Scientist: The target is a four helix bundle protein from Accumulibacter sp.

Target sequence: MNPPDESGVEETGGSGAPAPEKIFLPPRAARAGVALERAMLFATWLVPVLERFPRSQRFLLGDRLQTLTLDIIEGLIEATYQKAPWDTLHRVNVLLEKQRVLCRLAYKLRHLDVRRYEFAARKLG

Starting minibinder sequence: QSIIEEIKDFFRARAKETGNPDAIRQVEEIFEDDDDDDDDEDGLEFLIAMILLFLVRVAIWELLRA

Predicted starting complex, target first:
Amino acid sequence: MNPPDESGVEETGGSGAPAPEKIFLPPRAARAGVALERAMLFATWLVPVLERFPRSQRFLLGDRLQTLTLDIIEGLIEATYQKAPWDTLHRVNVLLEKQRVLCRLAYKLRHLDVRRYEFAARKLG
Amino acid sequence: QSIIEEIKDFFRARAKETGNPDAIRQVEEIFEDDDDDDDDEDGLEFLIAMILLFLVRVAIWELLRA
């Protein structure tokens, strides 16, 4: 029972970042707010999924997925404060692609473990 | 399942409504990667993850287009 003793989880989070939920935001700010809301929905969905990761995957992929999610959210927040957010949004788009690929990898790894079991059962049947 | 097929059709229609060829390609890539195994609970969770990430990406594409 070895809990991770590395306290890389610092509480230096983006405290004081208000949620932009006003309905009459400028058109770009309103659209950025939609992206942020959806990214936060993904983050809340991801938490219980990560709790079910095997410990080995949690340290490798789980931590990476969580970091990418926070980086995406932070980038979207930055974009709402920029007059020309193109570079930031392109960077966030790359982070989303990384997140998609790593989620696919995590899924394949869980199915690899199941396939080893099914492979053995298939040889008996 | 029929529910999964309805979800896929809904996102295909949403991607076509954007008129963004990158959005259409992304939806097709997600669902083609998803046609290899039997339905199970892990498959549904993965599909939900892809849907959520797709929705974020569509919102970003609309920002980049404007």
């Amino acid at each position: 029972m070895n809990p991770p003793d590395e306290s890389g989880v610092e509480e230096t989070g983006g405290s004081g970042a208000p949620a932009p939920e006003k309905i009459f935001l400028p058109p770009r700010a309103a659209r950025a707010g939609v992206a942020l809301e959806r990214a936060m929905l993904f983050a809340t969905w991801l938490v219980p999924v990560l709790e079910r990761f095997p410990r080995s995957q949690r340290f490798l992929l789980g931590d990476r997925l969580q970091t990418l999610t926070l980086d995406i959210i932070e980038g979207l927040i930055e974009a709402t404060y920029q007059k020309a957010p193109w570079d930031t949004l392109h960077r966030v788009n790359v982070l989303l692609e990384k997140q998609r690929v790593l989620c696919r990898l995590a899924y394949k790894l869980r199915h690899l473990d199941v396939r080893r079991y099914e492979f053995a059962a298939r040889k008996l049947g | 399942q029929s529910i999964i097929e309805e979800i896929k059709d809904f996102f295909r229609a949403r991607a076509k409504e954007t008129g963004n060829p990158d959005a259409i390609r992304q939806v097709e890539e997600i669902f083609e990667d998803d046609d290899d195994d039997d339905d199970d609970e892990d498959g549904l969770e993965f599909l939900i993850a892809m849907i959520l990430l797709f929705l974020v990406r569509v919102a970003i594409w609309e920002l980049l287009r404007a």

Everything said here about structures and binding comes from computational prediction, not measurement.

What happens with A66→D, at the binder's C-terminus?

Colleague: Predicted binding stays about the same. The starting design has no reliable placement on the target, and the new aspartate finds no consistent partner. The starting design remains the parent sequence.

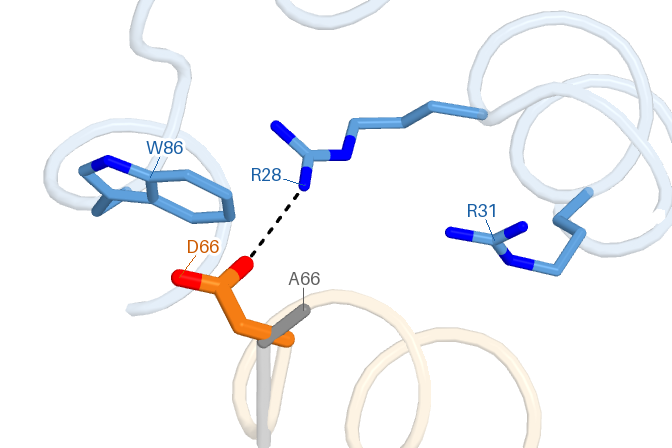
A66→D near target R28, R31 and W86, with the old side chain in gray, the new one in orange and target residues in blue. The close-ups each come from a single predicted structure, whose polar contacts are dashed; the text counts only contacts that most of the models share.

Scientist: What about Q26→Y in the binder's second helix, with E45→I in its third?

Colleague: The pair is predicted to improve binding, and the binder now takes a defined position. Y26 lies against target R100, while I45 meets target W45, V49 and R52. Trading a charged glutamate for isoleucine plausibly suits the hydrophobic W45 and V49, though the two mutations cannot be judged separately. This design becomes the parent sequence.

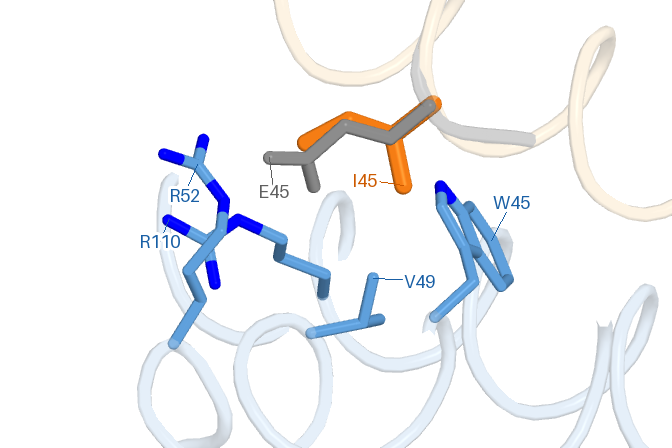
E45→I with target W45, V49, R52 and R110.

Scientist: And D34→T in the loop before the third helix, with E41→D near the start of that helix?

Colleague: They leave predicted binding essentially unchanged. D34 forms a salt bridge with target R104, whereas threonine has no lasting contact. E41 rests against target R52 and pairs with its charge, but the shorter aspartate only grazes it. Neither salt bridge seems essential, and the parent sequence stays.

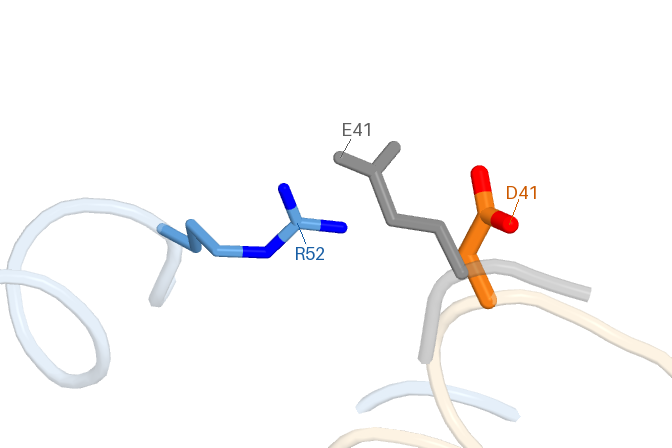
E41→D beside target R52.

Scientist: How do L52→A, L55→V and A59→G fare, all along the third helix?

Colleague: They are predicted to impair binding severely, leaving no dependable bound arrangement. In the parent sequence, L52 sits against target L41, F42 and W45. L55 touches target R38 and shares a backbone hydrogen bond with it, and A59 meets target V34 and A35. Smaller side chains could leave gaps along this face, and glycine tends to destabilize a helix, but the blame cannot be assigned to one mutation. None is kept.

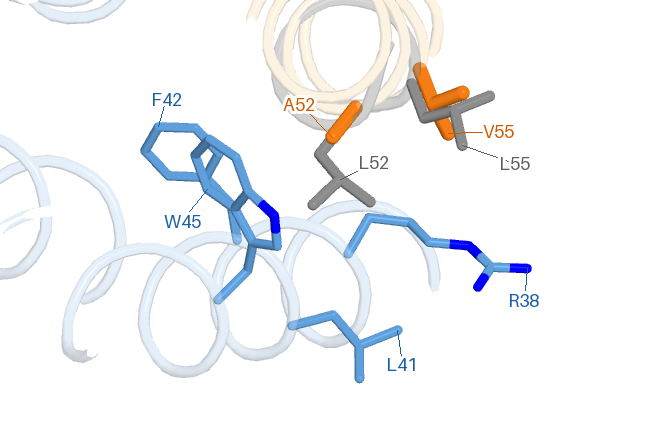
L52→A and L55→V with target R38, L41, F42 and W45.

Scientist: What if the same helix takes I48→W, L53→Y and L55→Y?

Colleague: Predicted binding is greatly impaired, and the binder's position becomes uncertain. I48 normally contacts target W45, L53 lies against target F42, Q99 and R100, and L55 covers target R38. Large, rigid rings may not fit where these aliphatic side chains do, although any one of them could be responsible. The parent sequence is unchanged.

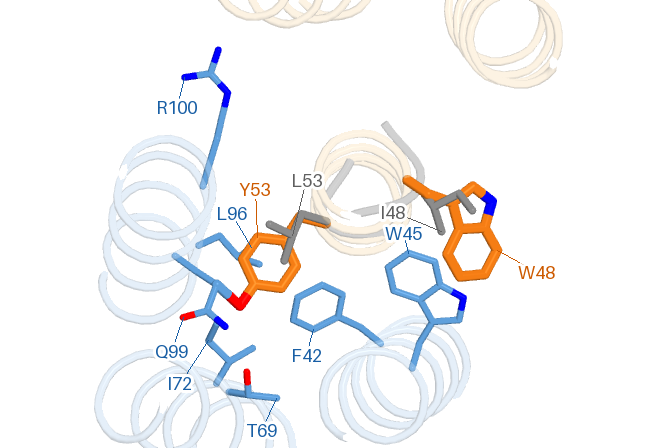
L53→Y and I48→W among target residues including F42, W45, Q99 and R100.

Scientist: What does D42→Q do alone, early in the third helix?

Colleague: It makes little difference to predicted binding. D42 forms salt bridges with target R52 and R110. Neutral glutamine gives these up, but stays against R110 and reaches target Y107. Elsewhere, binder D34 loses its bridge to target R104, and binder E41 and I45 stop packing against target R52. A negative charge at position 42 appears dispensable, but the mutation is not adopted here.

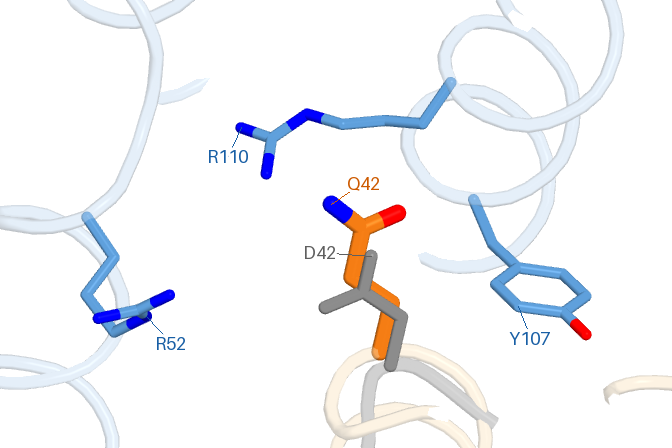
D42→Q with target R52, Y107 and R110.

Scientist: Take F46→M, A49→Y, L53→M and I60→L together, all in the third helix.

Colleague: That combination is predicted to impair binding sharply, and no convincing complex forms. In the parent sequence, F46 rests on target C103, R104 and Y107, and A49 on target W45. L53 meets target F42, Q99 and R100, while I60 meets target L76, L89 and V92. The replacements are largely hydrophobic too, so shape may be the problem. Tyrosine, for instance, needs far more room than alanine. No single cause is isolated, and the set is dropped.

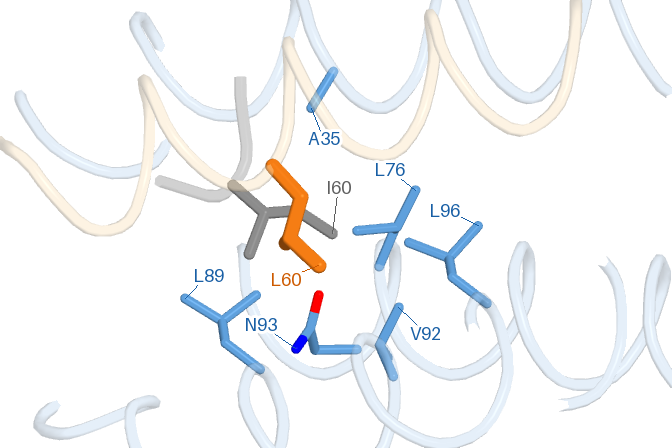
I60→L among target residues including L76, L89, V92 and L96.

Scientist: How about D34→Q in the loop, with D42→S, L63→Y and L64→N in the third helix?

Colleague: Here the prediction is a large impairment of binding, with no trustworthy placement. The aspartates' salt bridges are removed, but earlier designs lose those at little cost. That casts suspicion on the leucines. L63 contacts target R31, A32 and L89, and L64 contacts target W86, L89 and H90. A bulky tyrosine and a polar asparagine may suit that patch poorly, though neither is tried alone. The parent sequence stands.

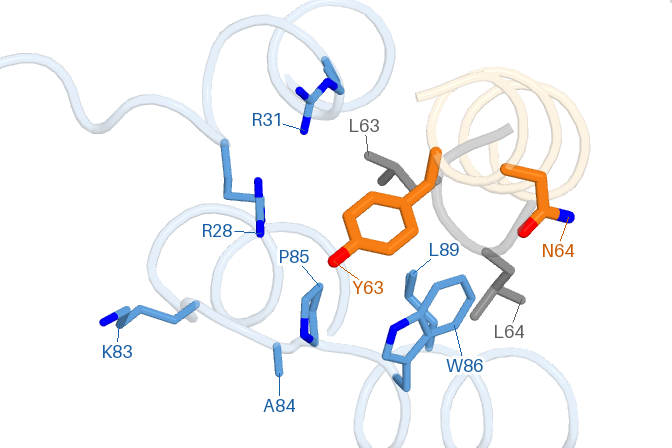
L63→Y and L64→N near target residues including R28, R31, W86 and L89.

Scientist: And I60→V by itself, late in the third helix?

Colleague: Binding is predicted to hold about level. Isoleucine touches target L76, L89 and V92, whereas the smaller valine settles against target L96. The bridge from binder D34 to target R104 also disappears. This hydrophobic spot seems to accept either branched side chain, and the parent sequence keeps isoleucine.

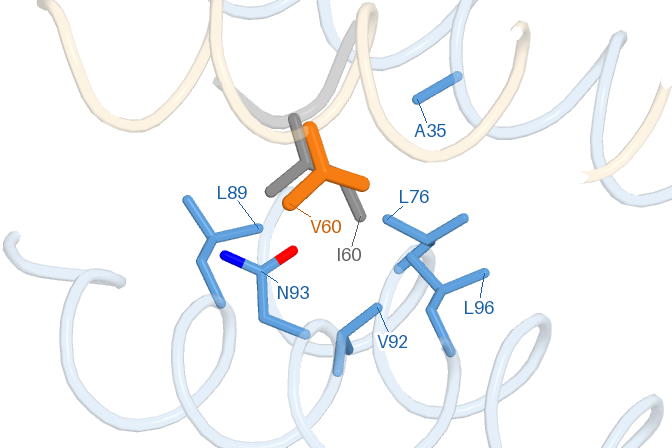
I60→V with target residues including L76, L89, V92 and L96.

Scientist: What comes of D42→N, F46→Q, M50→F and L63→F, also in the third helix?

Colleague: They are predicted to impair binding heavily, and the binder has no well-defined site. Position 46 loses the ring that lies over target C103, R104 and Y107. Stiff rings replace M50, beside target R100, and L63, beside target R31, A32 and L89. Lost packing or crowding could explain the result, probably better than the loss of D42's charge. None is carried forward.

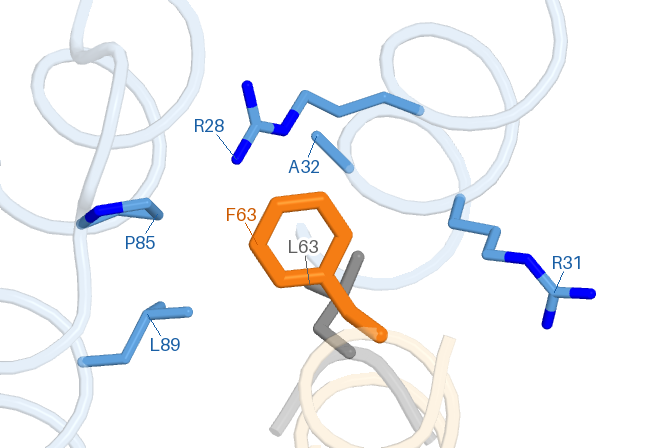
L63→F near target residues including R31, A32 and L89.

Scientist: Suppose D36→I in the loop joins D42→Q, R57→Q and I60→V in the third helix.

Colleague: This design is predicted to improve binding and becomes the parent sequence. D36 has no regular partner, while I36 brushes target Y107. Q42 lies against target Y107 and R110 and hydrogen bonds to R110. Q57 gives up arginine's salt bridge with target E97, but keeps the hydrogen bond to target N93 and the contact with target L96, which V60 also meets. Binder D34 loses its bridge to target R104, and binder I45 leaves target R52.

Since D42→Q and I60→V each change little alone, the gain may come from the other mutations or from the combination. Removing a positive charge at position 57 could help on such an arginine-rich surface.

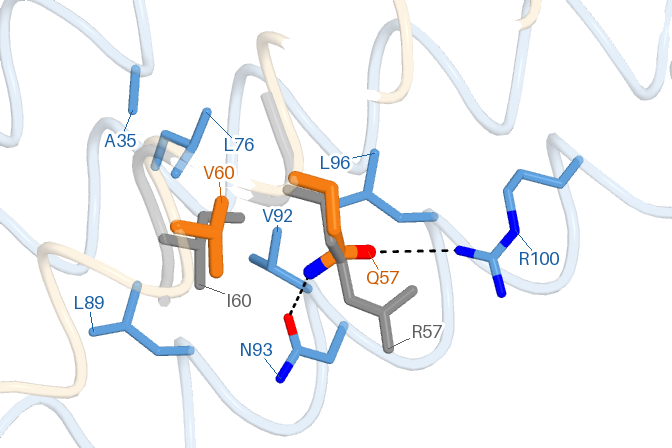
I60→V and R57→Q with target residues including N93, L96 and R100.

Scientist: What does A59→I do, further along that helix from Q57?

Colleague: Predicted binding improves. Alanine reaches only target V34 and A35, while isoleucine also meets target R31 and R38. The larger side chain probably fills spare room between these residues, using the arginines' hydrocarbon stems as packing surface. Binder E62 trades a backbone hydrogen bond with target R31 for a salt bridge, binder V60 gains contact with target N93, and binder D40 hydrogen bonds to target Y107. I59 enters the parent sequence.

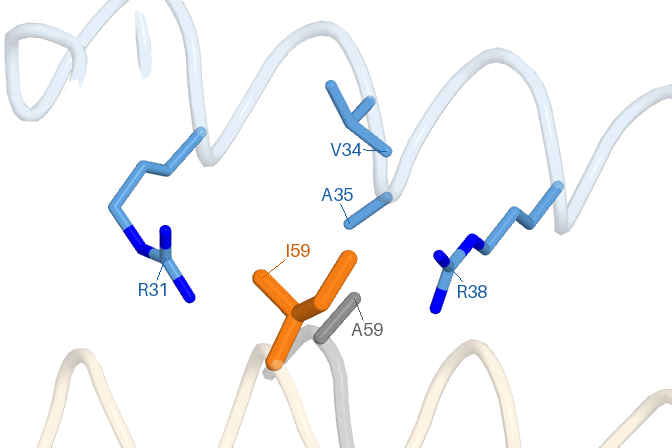
A59→I with target R31, V34, A35 and R38.

Scientist: And R25→E in the second helix, with G43→T and F46→Y in the third?

Colleague: Together they are predicted to improve binding, so all are retained. G43 scarcely reaches target Y107, whereas threonine rests against it and forms a hydrogen bond. Y46 preserves phenylalanine's contacts with target C103, R104 and Y107. Position 25 has no stable target contact before or after. Binder E29 gains a salt bridge with target R100, and binder D35 meets Y107 through packing and a backbone hydrogen bond, as D40's bond to it disappears. A closer fit around Y107 is a plausible reason, but no mutation can be credited individually.

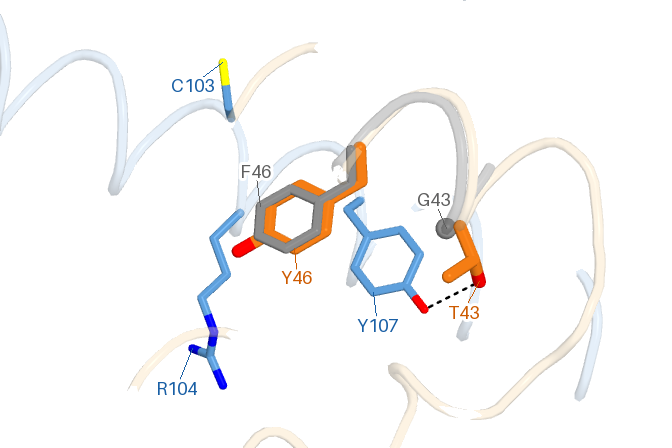
F46→Y and G43→T with target C103, R104 and Y107.

Scientist: What about L55→E alone, in the middle of the third helix?

Colleague: It is predicted to improve binding, and it joins the parent sequence. Glutamate still lies against target R38, but leucine's backbone hydrogen bond is gone. Binder I59 also loses contact with R38, and binder E29 loses its bridge to target R100. The contacts do not explain the gain. A negative charge beside arginine may be generally favorable, though no salt bridge to R38 appears in this design.

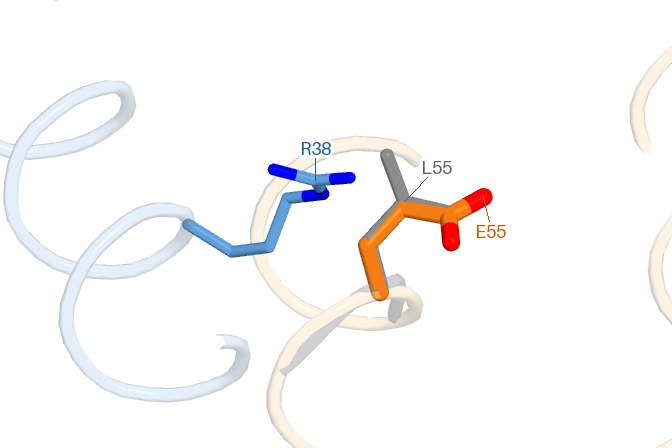
L55→E beside target R38.

Scientist: How do S2→T near the N-terminus and I45→E and I48→E in the third helix turn out?

Colleague: The set is predicted to impair binding. Position 2 has no persistent target contact either way. E45 gains a salt bridge with target R52 and a backbone hydrogen bond with target W45, but loses isoleucine's packing against W45 and V49. E48 no longer holds on to W45, and binder L52 comes away from it too. Binder E41 loses its bridge to target R52, and binder Q42 leaves target Y107. Binder E29 and E55 gain bridges to target R100 and R38, yet these apparently cannot make up for uncovering the tryptophan. The parent sequence stays.

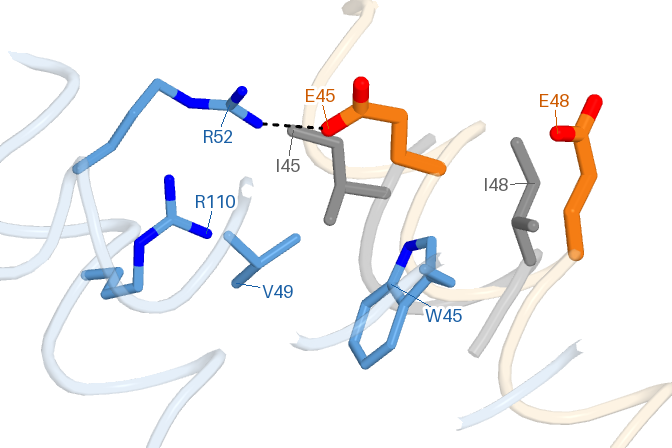
I45→E and I48→E with target W45, V49, R52 and R110.

Scientist: And Y26→F in the second helix, with I45→M and E62→Q in the third?

Colleague: Predicted binding is impaired, so they are not kept. F26 contacts target R100 as tyrosine does. M45 touches target W45 and makes a backbone hydrogen bond with it, but misses target V49. Q62 only skims target R31, where glutamate forms a salt bridge. Binder L52 again leaves W45, and binder D35 loses a bridge to target K108. New links from binder E55 to target R38 and binder W61 to target N93 do not seem to compensate. The changes at 45 and 62 are both plausible causes.

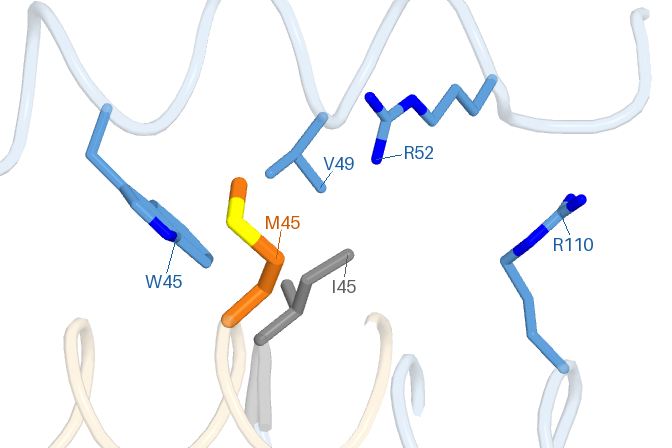
I45→M with target W45, V49, R52 and R110.

Scientist: Which design is best overall?

Colleague: The parent sequence established by L55→E. It carries R25→E, Q26→Y, D36→I, D42→Q, G43→T, E45→I, F46→Y, L55→E, R57→Q, A59→I and I60→V. It is predicted to bind far better than the start, with a confidently modelled interface.

Final sequence: QSIIEEIKDFFRARAKETGNPDAIEYVEEIFEDDDIDDDDEQTLIYLIAMILLFEVQVIVWELLRA

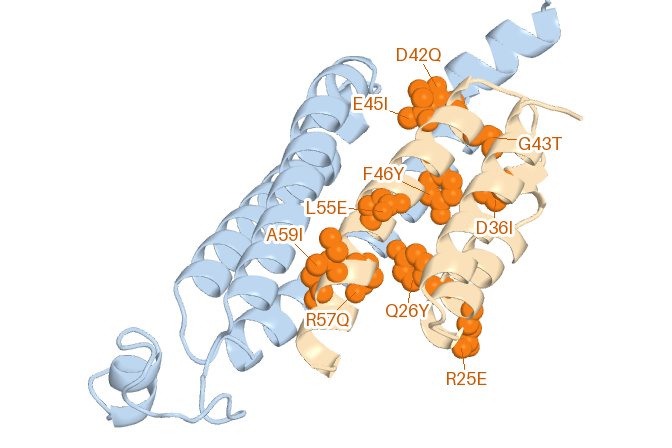
The whole final complex, with the target in pale blue, the binder in pale orange and side chains that differ from the start as orange spheres.

Scientist: So what does this target want from a binder?

Colleague: The predictions favor a long helix with a closely fitted, mostly hydrophobic face. Binder I45, I48, A49 and L52 cover target W45, while L52 and L53 meet target F42. Further along, V56 and V60 meet target L96, and L63 and L64 meet target L89. The clearest individual gains come from isoleucine at 59, against target V34 and A35, and glutamate at 55, beside target R38.

Around target Y107, the favored design has an aromatic ring at 46 and hydrogen-bonding side chains at 42 and 43. Its Y26 and M50 lie against target R100, and Q57 bonds to target N93. Acidic D33, D35, E41 and E62 pair with the target's basic residues, although several salt bridges can be lost at little predicted cost.

The predictions argue against shrinking several side chains on the binding face together, crowding it with new rings, or placing charges over target W45. Those warnings come from combined mutations, so they apply to the patterns more firmly than to any single substitution.